Mutating a minibinder against a GntR family regulator

The target is a GntR family transcriptional regulator from Gemmiger formicilis.

Target sequence: MRGIGTVINRDVVNLARRMDQKFEFTQMIRARGMQPNSDDLRVSRHTADADAAQALNISLDTPVYYICRRVLADNTPVLFSTDIVPCSLFGTTRTDGIDFTRPIFNILDEACGIQVSSTITHLRAAMGDPAVRHALALQHDQALLELSETCYSRLCRPVLRCRTFYTDFF

Starting binder: MKERFYIVLRDADGNAVILSDDDEDKLLSSLPIDLDSGEYEVLAQNLKSFEEVLEVLKKNGIPVSKFIQ

Predicted complex (target, then binder):
Amino acid sequence: MRGIGTVINRDVVNLARRMDQKFEFTQMIRARGMQPNSDDLRVSRHTADADAAQALNISLDTPVYYICRRVLADNTPVLFSTDIVPCSLFGTTRTDGIDFTRPIFNILDEACGIQVSSTITHLRAAMGDPAVRHALALQHDQALLELSETCYSRLCRPVLRCRTFYTDFF
Amino acid sequence: MKERFYIVLRDADGNAVILSDDDEDKLLSSLPIDLDSGEYEVLAQNLKSFEEVLEVLKKNGIPVSKFIQ
């Protein structure tokens, strides 16, 4: 079906996949006999950095939300993620009541009417900046796996930039 | 559970680029990437989980193992 708006209920089902991918990482932690946890959720609002501006095709003056968190295996941080969303996608919707612990794809759909469809993810070995290394409690010099993801709406517009750093636990 | 479809590419520097979409027919047409440009080698297509993506990365020697001490 090629008509605009003909895929309404299918889009809701597809958003659940983001939770399933997080479940896969949780399964990897459990397979090693450990307890997965999440902590340090932080939501802040400031202007886009250069990477986000380029990936999202917005200006450096553009206000964005930064949504950061860690995942731990037992008490050891193994993953640090940042989701970056232009504030303008929320339009006139007030965001002070939004629960940012929920999957970001679901927030975009429910609060903004935006369904994420396509993603591009680049993988690199990277050291991470001092804040990332501190959040991951890194002892020294180990490299991380960096995933840099840009997510596109069904209208082929970039709506979400994600940066995630994984330790060698995985 | 509904599926996402994945393509795994290798770029000119040997690093992985992963494409995903919830619509198999749209995956290549909705992203700003040109597979005919010669910039990318296709390592796998039609993958349906991130675990399969990780297996392709290991099989092809992609950098997941290169940062392990």
């Amino acid at each position: 079906m090629r008509g605009i708006g003909t895929v309404i209920n299918r889009d809701v089902v597809n958003l659940a996949r983001r939770m399933d991918q997080k479940f896969e990482f949780t399964q990897m932690i459990r397979a090693r006999g450990m307890q997965p946890n999440s902590d340090d959720l932080r939501v802040s609002r400031h202007t886009a950095d250069a990477d986000a501006a380029q990936a999202l095709n917005i200006s450096l003056d553009t206000p964005v939300y930064y949504i950061c968190r860690r995942v731990l295996a037992d008490n050891t941080p193994v993953l640090f993620s940042t989701d970056i969303v232009p504030c303008s996608l929320f339009g006139t919707t007030r965001t002070d009541g939004i629960d940012f612990t929920r999957p970001i794809f679901n927030i975009l759909d429910e609060a903004c009417g935006i369904q994420v469809s396509s993603t591009i993810t680049h993988l690199r070995a990277a050291m991470g900046d001092p804040a990332v290394r501190h959040a991951l409690a890194l002892q020294h010099d180990q490299a991380l796996l960096e995933l840099s993801e840009t997510c596109y709406s069904r209208l082929c517009r970039p709506v979400l930039r994600c940066r995630t750093f994984y330790t060698d636990f995985f | 559970m509904k599926e996402r479809f994945y393509i795994v590419l290798r770029d000119a520097d040997g690093n992985a680029v992963i494409l995903s979409d919830d619509d198999e027919d749209k995956l290549l047409s909705s992203l700003p990437i040109d597979l005919d440009s010669g910039e990318y080698e296709v390592l796998a297509q039609n993958l349906k989980s991130f675990e399969e993506v990780l297996e392709v990365l290991k099989k092809n020697g992609i950098p997941v193992s290169k940062f392990i001490q």

All structures and binding outcomes here are computed predictions, and none has been measured.

1. Q: Binder Ala16 pairs backbones with target Leu123, while the binder's loop residue Asp22 hydrogen-bonds to target Ser117 and forms a salt bridge with Arg154. Does Ala16→Phe/Asp22→Lys leave binding intact? A: No, it impairs predicted binding, so the starting binder remains the current lead. Phe16 keeps the backbone bond, but Lys22 only grazes target Val116 and Ser117. Replacing an acid with a positive charge near an arginine plausibly hurts, though neither mutation is tested alone.

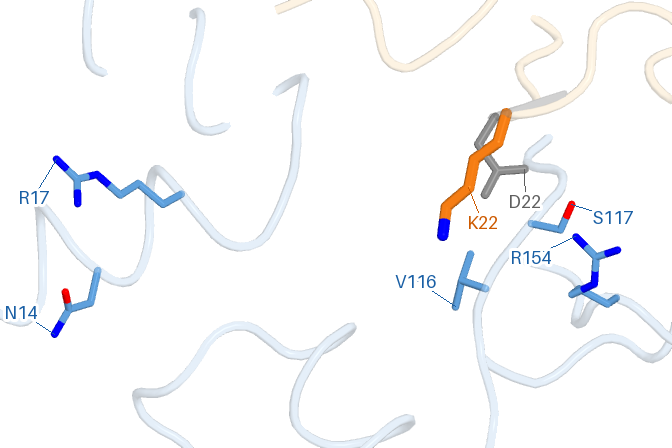
Asp22→Lys, with the old side chain gray, the new one orange, and target residues including Ser117 and Arg154 blue. The close-ups each come from a single predicted structure, whose polar contacts are dashed; a bond that most other predictions lack is treated as absent in the text.

2. Q: Binder Glu3, in a loop, has no lasting target contact, and Tyr6, on the first strand, brushes target Gln21. Would Glu3→Tyr/Tyr6→Trp bind any differently from the current lead? A: No, essentially no differently in the prediction, and the candidate is set aside. Trp6 rests against target Gln21 and Tyr3 just reaches Arg17, contacts that seem too peripheral to matter.

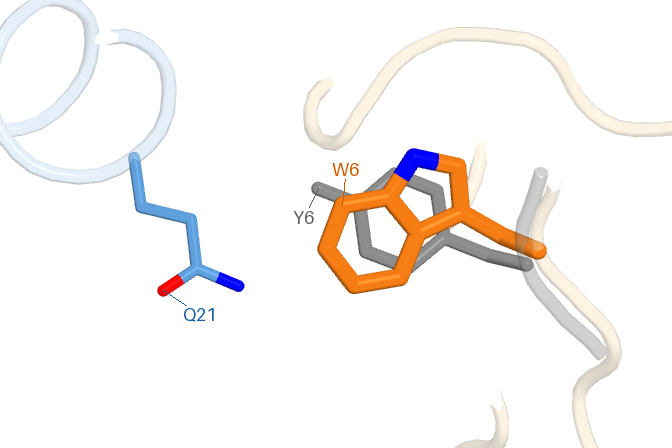
Tyr6→Trp beside target Gln21.

3. Q: Binder Lys2, in a loop, skims target Arg17. Binder Asp21, on the second strand, hydrogen-bonds to target Ser117 and Ser118. Could Lys2→Glu/Asp21→Ser weaken the interaction? A: Unlikely; it is predicted to strengthen it, and this candidate becomes the current lead. Glu2 forms a salt bridge with target Arg154, and Ser21 keeps the bond to Ser118. The binder shifts, letting its Lys26 bond to target Ser117. Better charge matching and a compact, neutral residue at 21 may both contribute.

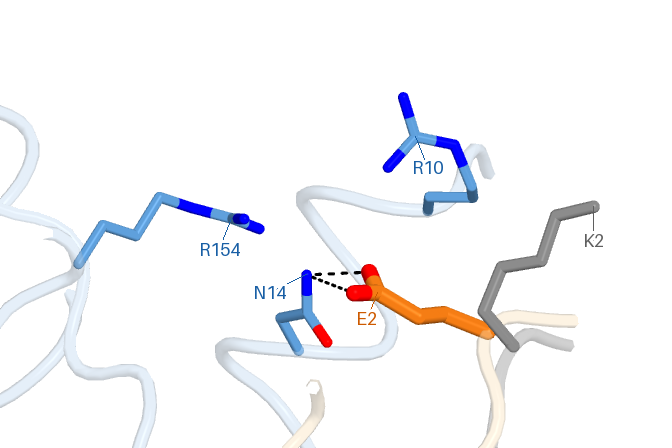
Lys2→Glu near target Arg10, Asn14 and Arg154, with the old binder overlaid on the new pose.

4. Q: Binder Ser21 bonds to and lies against target Ser118, while the binder's loop residue Lys66 has no stable partner. Assuming Ser21→Gln/Lys66→Met were built, would it beat the current lead? A: Probably not; it is expected to fall short. Gln21 touches Ser118 without the hydrogen bond, and Met66 stays unengaged. The binder moves, and its Lys26 loses its bonds to target Ser117 and Arg154. Glutamine may be too long for this site.

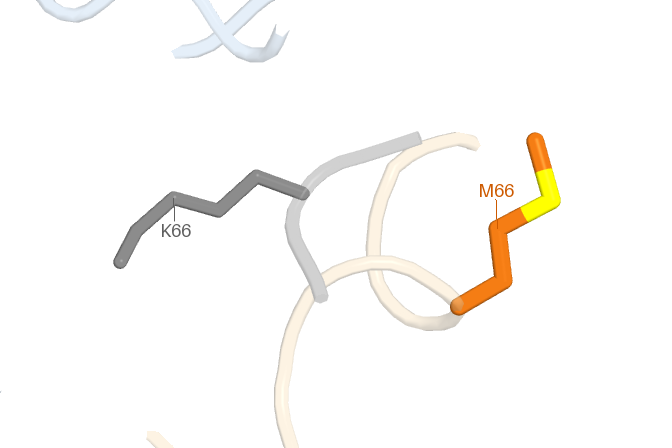
Lys66→Met, with the old binder overlaid on the new pose and no target residue near enough to draw.

5. Q: Binder Glu2 pairs with target Arg154, and binder Ser20 makes a backbone bond with target Thr119. If Glu2→Pro/Ser20→Ala were made, would you call the result stronger or weaker? A: Neither; predicted binding is comparable, and the lead stands. Pro2 gives up the salt bridge, while Ala20 keeps the backbone bond, which needs no particular side chain. This suggests that the Glu2 salt bridge is dispensable.

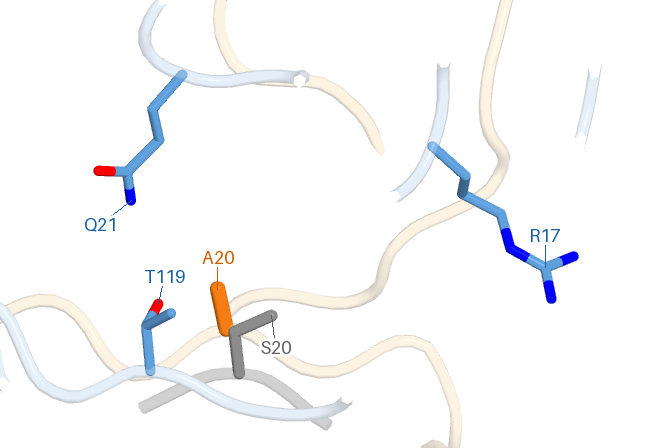
Ser20→Ala with target Arg17, Gln21 and Thr119.

6. Q: Binder Ser21 bonds to target Ser118, and Ile68, in the binder's tail, makes no consistent contact. Is Ser21→Asp/Ile68→Leu predicted to strengthen or weaken binding? A: It is predicted to weaken it. Asp21 bonds to target Ser117 and Ser118, and Leu68 meets target Phe23. However, binder Asp22 loses its backbone pairing with Ser117, and binder Lys26 its bond to target Arg154. Aspartate at 21 may gain a bond at its neighbors' expense.

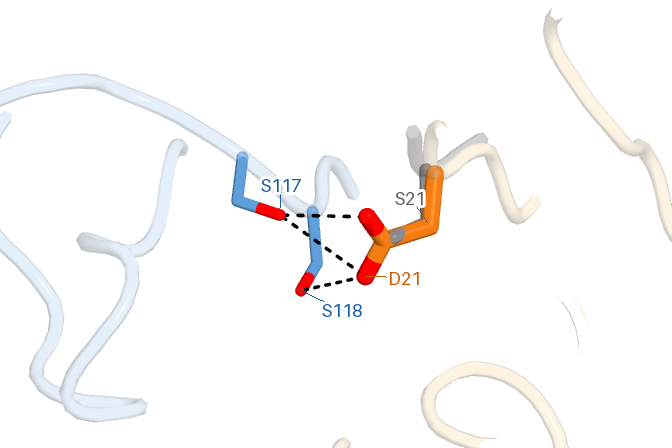
Ser21→Asp beside target Ser117 and Ser118.

7. Q: Binder Leu19, on the second strand, lies against target Ile120, while binder Lys66 is unengaged. Does Leu19→Phe/Lys66→Val leave binding intact? A: No, modelled binding suffers. Phe19 still meets Ile120 and Val66 reaches target Leu145, but binder Leu31 loses contact with target Ser118. A bulky ring at 19 may disturb nearby packing, although the valine could also be responsible.

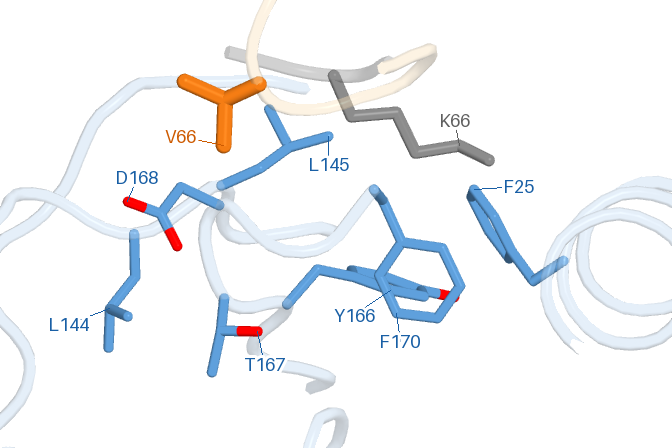
Lys66→Val among target residues including Leu145, Tyr166, Asp168 and Phe170.

8. Q: The binder's loop residue Arg4 bonds to the backbone of target Ser117. Binder Ile18 pairs backbones with target Thr121 and touches Leu123. Would Arg4→Met/Ile18→Thr bind any differently from the current lead? A: No, computed binding is about the same, and neither mutation is kept. Met4 settles against target Arg18. Thr18 preserves the strand pairing, and binder Ala16 takes over the Leu123 contact, perhaps compensating for the smaller side chain.

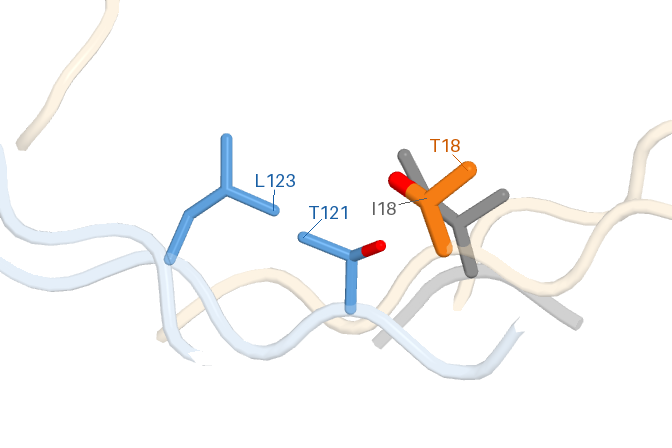
Ile18→Thr with target Thr121 and Leu123.

9. Q: Binder Arg4 bonds to target Ser117. So does Lys26, on the binder's first helix, which also bonds to the backbone of target Arg154 and touches Cys156. Could Arg4→Ser/Lys26→Arg weaken the interaction? A: Unlikely; it is predicted to stay similar, and the lead is unchanged. Arg26 only brushes Arg154 and Cys156, but the binder repositions so that its Ser4 and Ser20 bond to target Arg18. One polar network apparently substitutes for another.

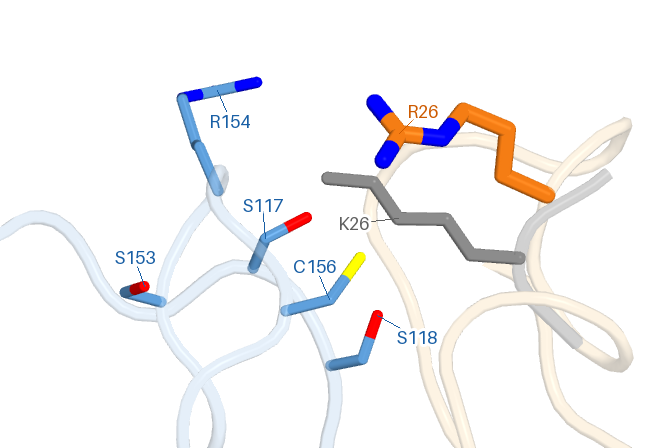
Lys26→Arg near target Ser117, Ser118, Ser153, Arg154 and Cys156.

10. Q: Binder Leu57, on the second helix, grazes target Leu123, and binder Ile68 lacks a regular partner. Assuming Leu57→Tyr/Ile68→Leu were built, would it beat the current lead? A: Probably not; they are predicted to be even, so the lead stays. Neither new side chain holds a target contact, which likely explains the tie despite some rearrangement elsewhere.

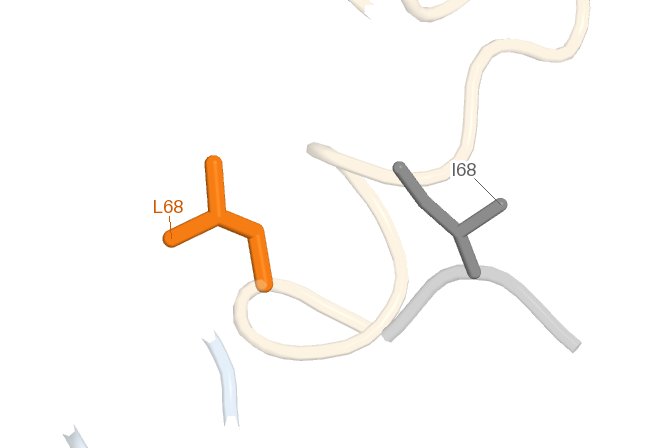
Ile68→Leu, with the old binder overlaid on the new pose and no target residue within drawing range.

11. Q: Binder Lys26 bonds to target Ser117 and Arg154, while the binder's loop residue Leu31 nestles among target Ser118, Ile120 and Tyr152. If Lys26→Val/Leu31→Asn were made, would you call the result stronger or weaker? A: Weaker, by prediction. Val26 retains only a contact with target Cys156, and Asn31 hardly reaches Ile120. Since candidate 9 tolerates losing the Lys26 bonds, placing a polar amide on this hydrophobic patch is the likelier cause, though it is not isolated.

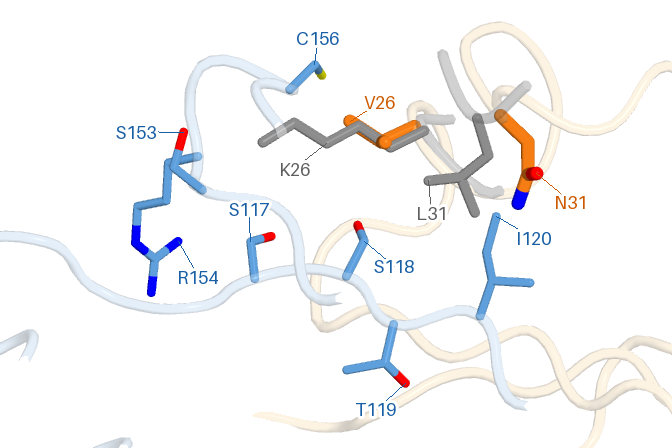
Lys26→Val/Leu31→Asn with target residues including Ser117, Ile120, Arg154 and Cys156.

12. Q: In the current lead, Tyr6 has no persistent contact, and the tail residue Phe67 leans on target Phe170. Is Tyr6→Trp/Phe67→Gln predicted to strengthen or weaken binding? A: Neither; predicted binding stays about the same, and the pair is dropped. Trp6 remains unengaged. Gln67 touches target Arg32 and Phe170 and pairs backbones with the latter, possibly offsetting the lost ring.

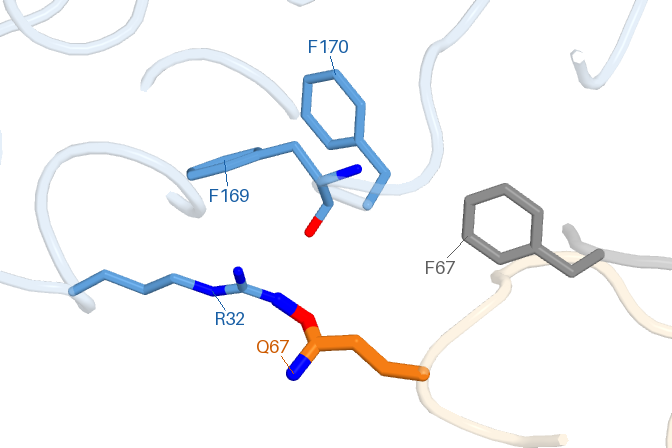
Phe67→Gln near target Arg32, Phe169 and Phe170, with the old binder overlaid on the new pose.

13. Q: Neither Ser65 nor Ile68 in the binder's tail has a lasting target contact. Does Ser65→Pro/Ile68→Phe leave binding intact? A: Yes, and it improves predicted binding, making this candidate the current lead. The binder shifts, with Pro65 against target Leu145, Leu147 and Tyr166, and Phe68 among target Phe23, Met28, Leu147 and Tyr166. Proline may stiffen the tail while the aromatic ring fills a hydrophobic site. Neither candidate with leucine at 68 gains, so shape may matter, but the credit cannot be divided between the two mutations.

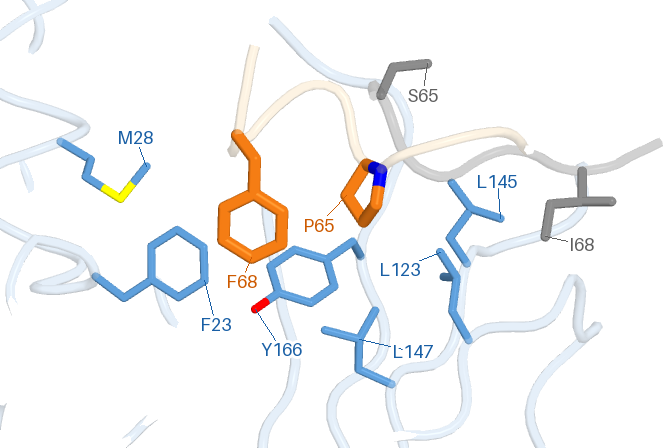
Ser65→Pro/Ile68→Phe with target residues including Phe23, Met28, Leu145, Leu147 and Tyr166, the old binder overlaid on the new pose.

14. Q: The binder's loop residue Ile33 touches target Ile120. Binder Lys66 now lies against target Asp168 and Phe170, and its backbone bonds to target Arg32. Would Ile33→Leu/Lys66→Glu bind any differently from the current lead? A: Yes, it is expected to bind more weakly. Leu33 keeps its contact, but Glu66 merely skims Arg32, and binder Pro65 leaves target Leu147 and Tyr166. Repulsion from Asp168 may loosen the tail.

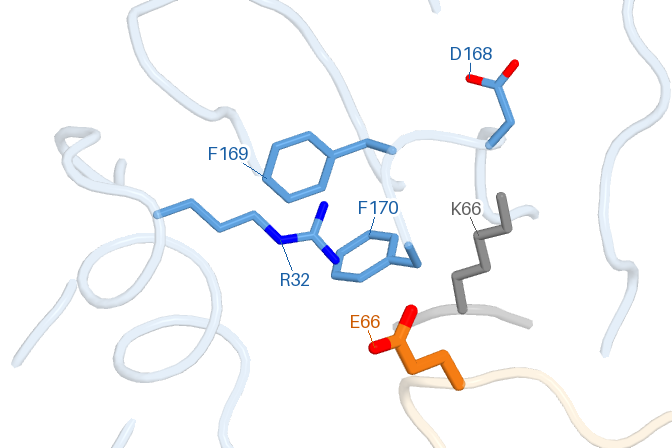
Lys66→Glu with target Arg32, Asp168, Phe169 and Phe170.

15. Q: Binder Leu19 rests on target Ile120, and binder Asp22 hydrogen-bonds and pairs backbones with target Ser117. Could Leu19→Tyr/Asp22→Glu weaken the interaction? A: Yes, the prediction is that it does. Glu22 keeps those bonds and adds a salt bridge with target Arg154, but Tyr19 moves to target Ser118. As the binder shifts, its Ser20, Ser21 and Lys26 lose hydrogen bonds. As in candidate 7, an aromatic residue at 19 may be too large.

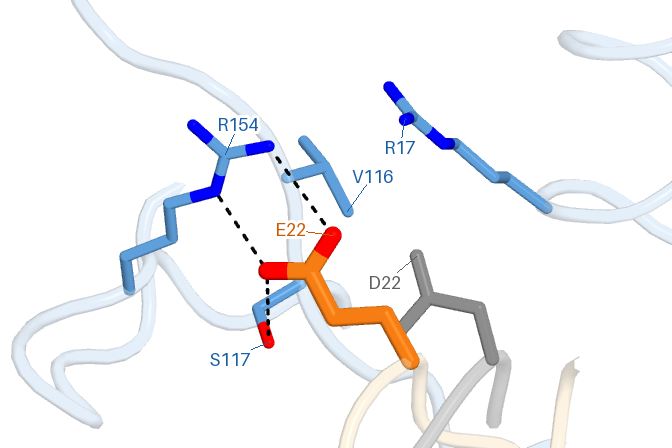
Asp22→Glu beside target Arg17, Val116, Ser117 and Arg154.

16. Q: Binder Tyr6 now touches target Met19, and Phe50, on the binder's second helix, sits against target Met19 and Phe23. Assuming Tyr6→Ser/Phe50→Tyr were built, would it beat the current lead? A: Probably not; its predicted binding falls short. Ser6 loses contact, Tyr50 moves to target Leu15 and Arg18, and the repositioned binder loses hydrogen bonds to target Thr119 and Arg32. Removing one ring and adding a hydroxyl to the other probably suits this nonpolar surface less well.

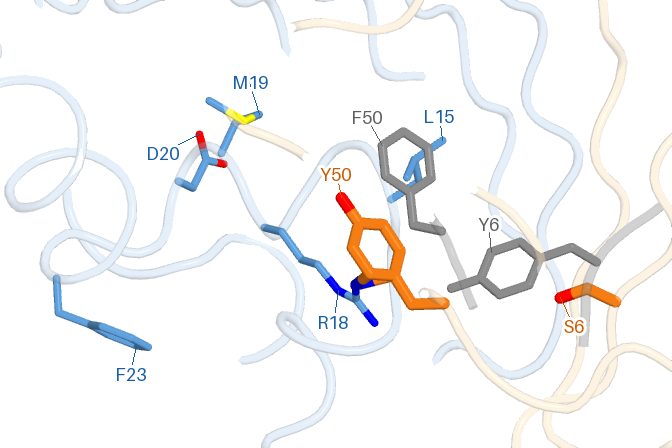
Tyr6→Ser/Phe50→Tyr with target Leu15, Arg18, Met19, Asp20 and Phe23.

The best design overall is candidate 13, which carries Lys2→Glu/Asp21→Ser/Ser65→Pro/Ile68→Phe and is predicted to bind far better than the starting binder.

Final binder: MEERFYIVLRDADGNAVILSSDDEDKLLSSLPIDLDSGEYEVLAQNLKSFEEVLEVLKKNGIPVPKFFQ

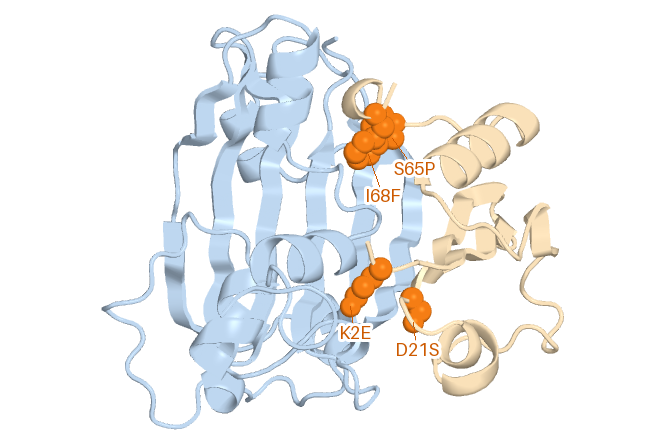
The final complex, with the target pale blue, the binder pale orange, and side chains that differ from the start as orange spheres.

The predictions favor a binder whose residues 16 to 22 pair backbones with the target strand from Ser117 to Leu123. Because mutations come in pairs, individual side chain preferences are inferences. Along this stretch of the binder, they point to leucine at 19, a small neutral serine at 21 and aspartate at 22. Nearby, binder Leu31 and Pro32 provide nonpolar cover for target Ile120 and Tyr152, as binder Tyr6 and Phe50 do for target Met19.

The predictions also favor a tail with Pro65, Phe67 and Phe68 spread over the target's hydrophobic surface around Met28, Leu147 and Tyr166, and with Lys66 beside target Asp168. Binder positions 2, 4 and 26 appear more forgiving. The changes to avoid are those seen in candidates with weaker predicted binding, chiefly aromatics at 19, aspartate or glutamine at 21, lysine at 22, a polar residue at 31, an acid at 66, and serine at 6 combined with tyrosine at 50.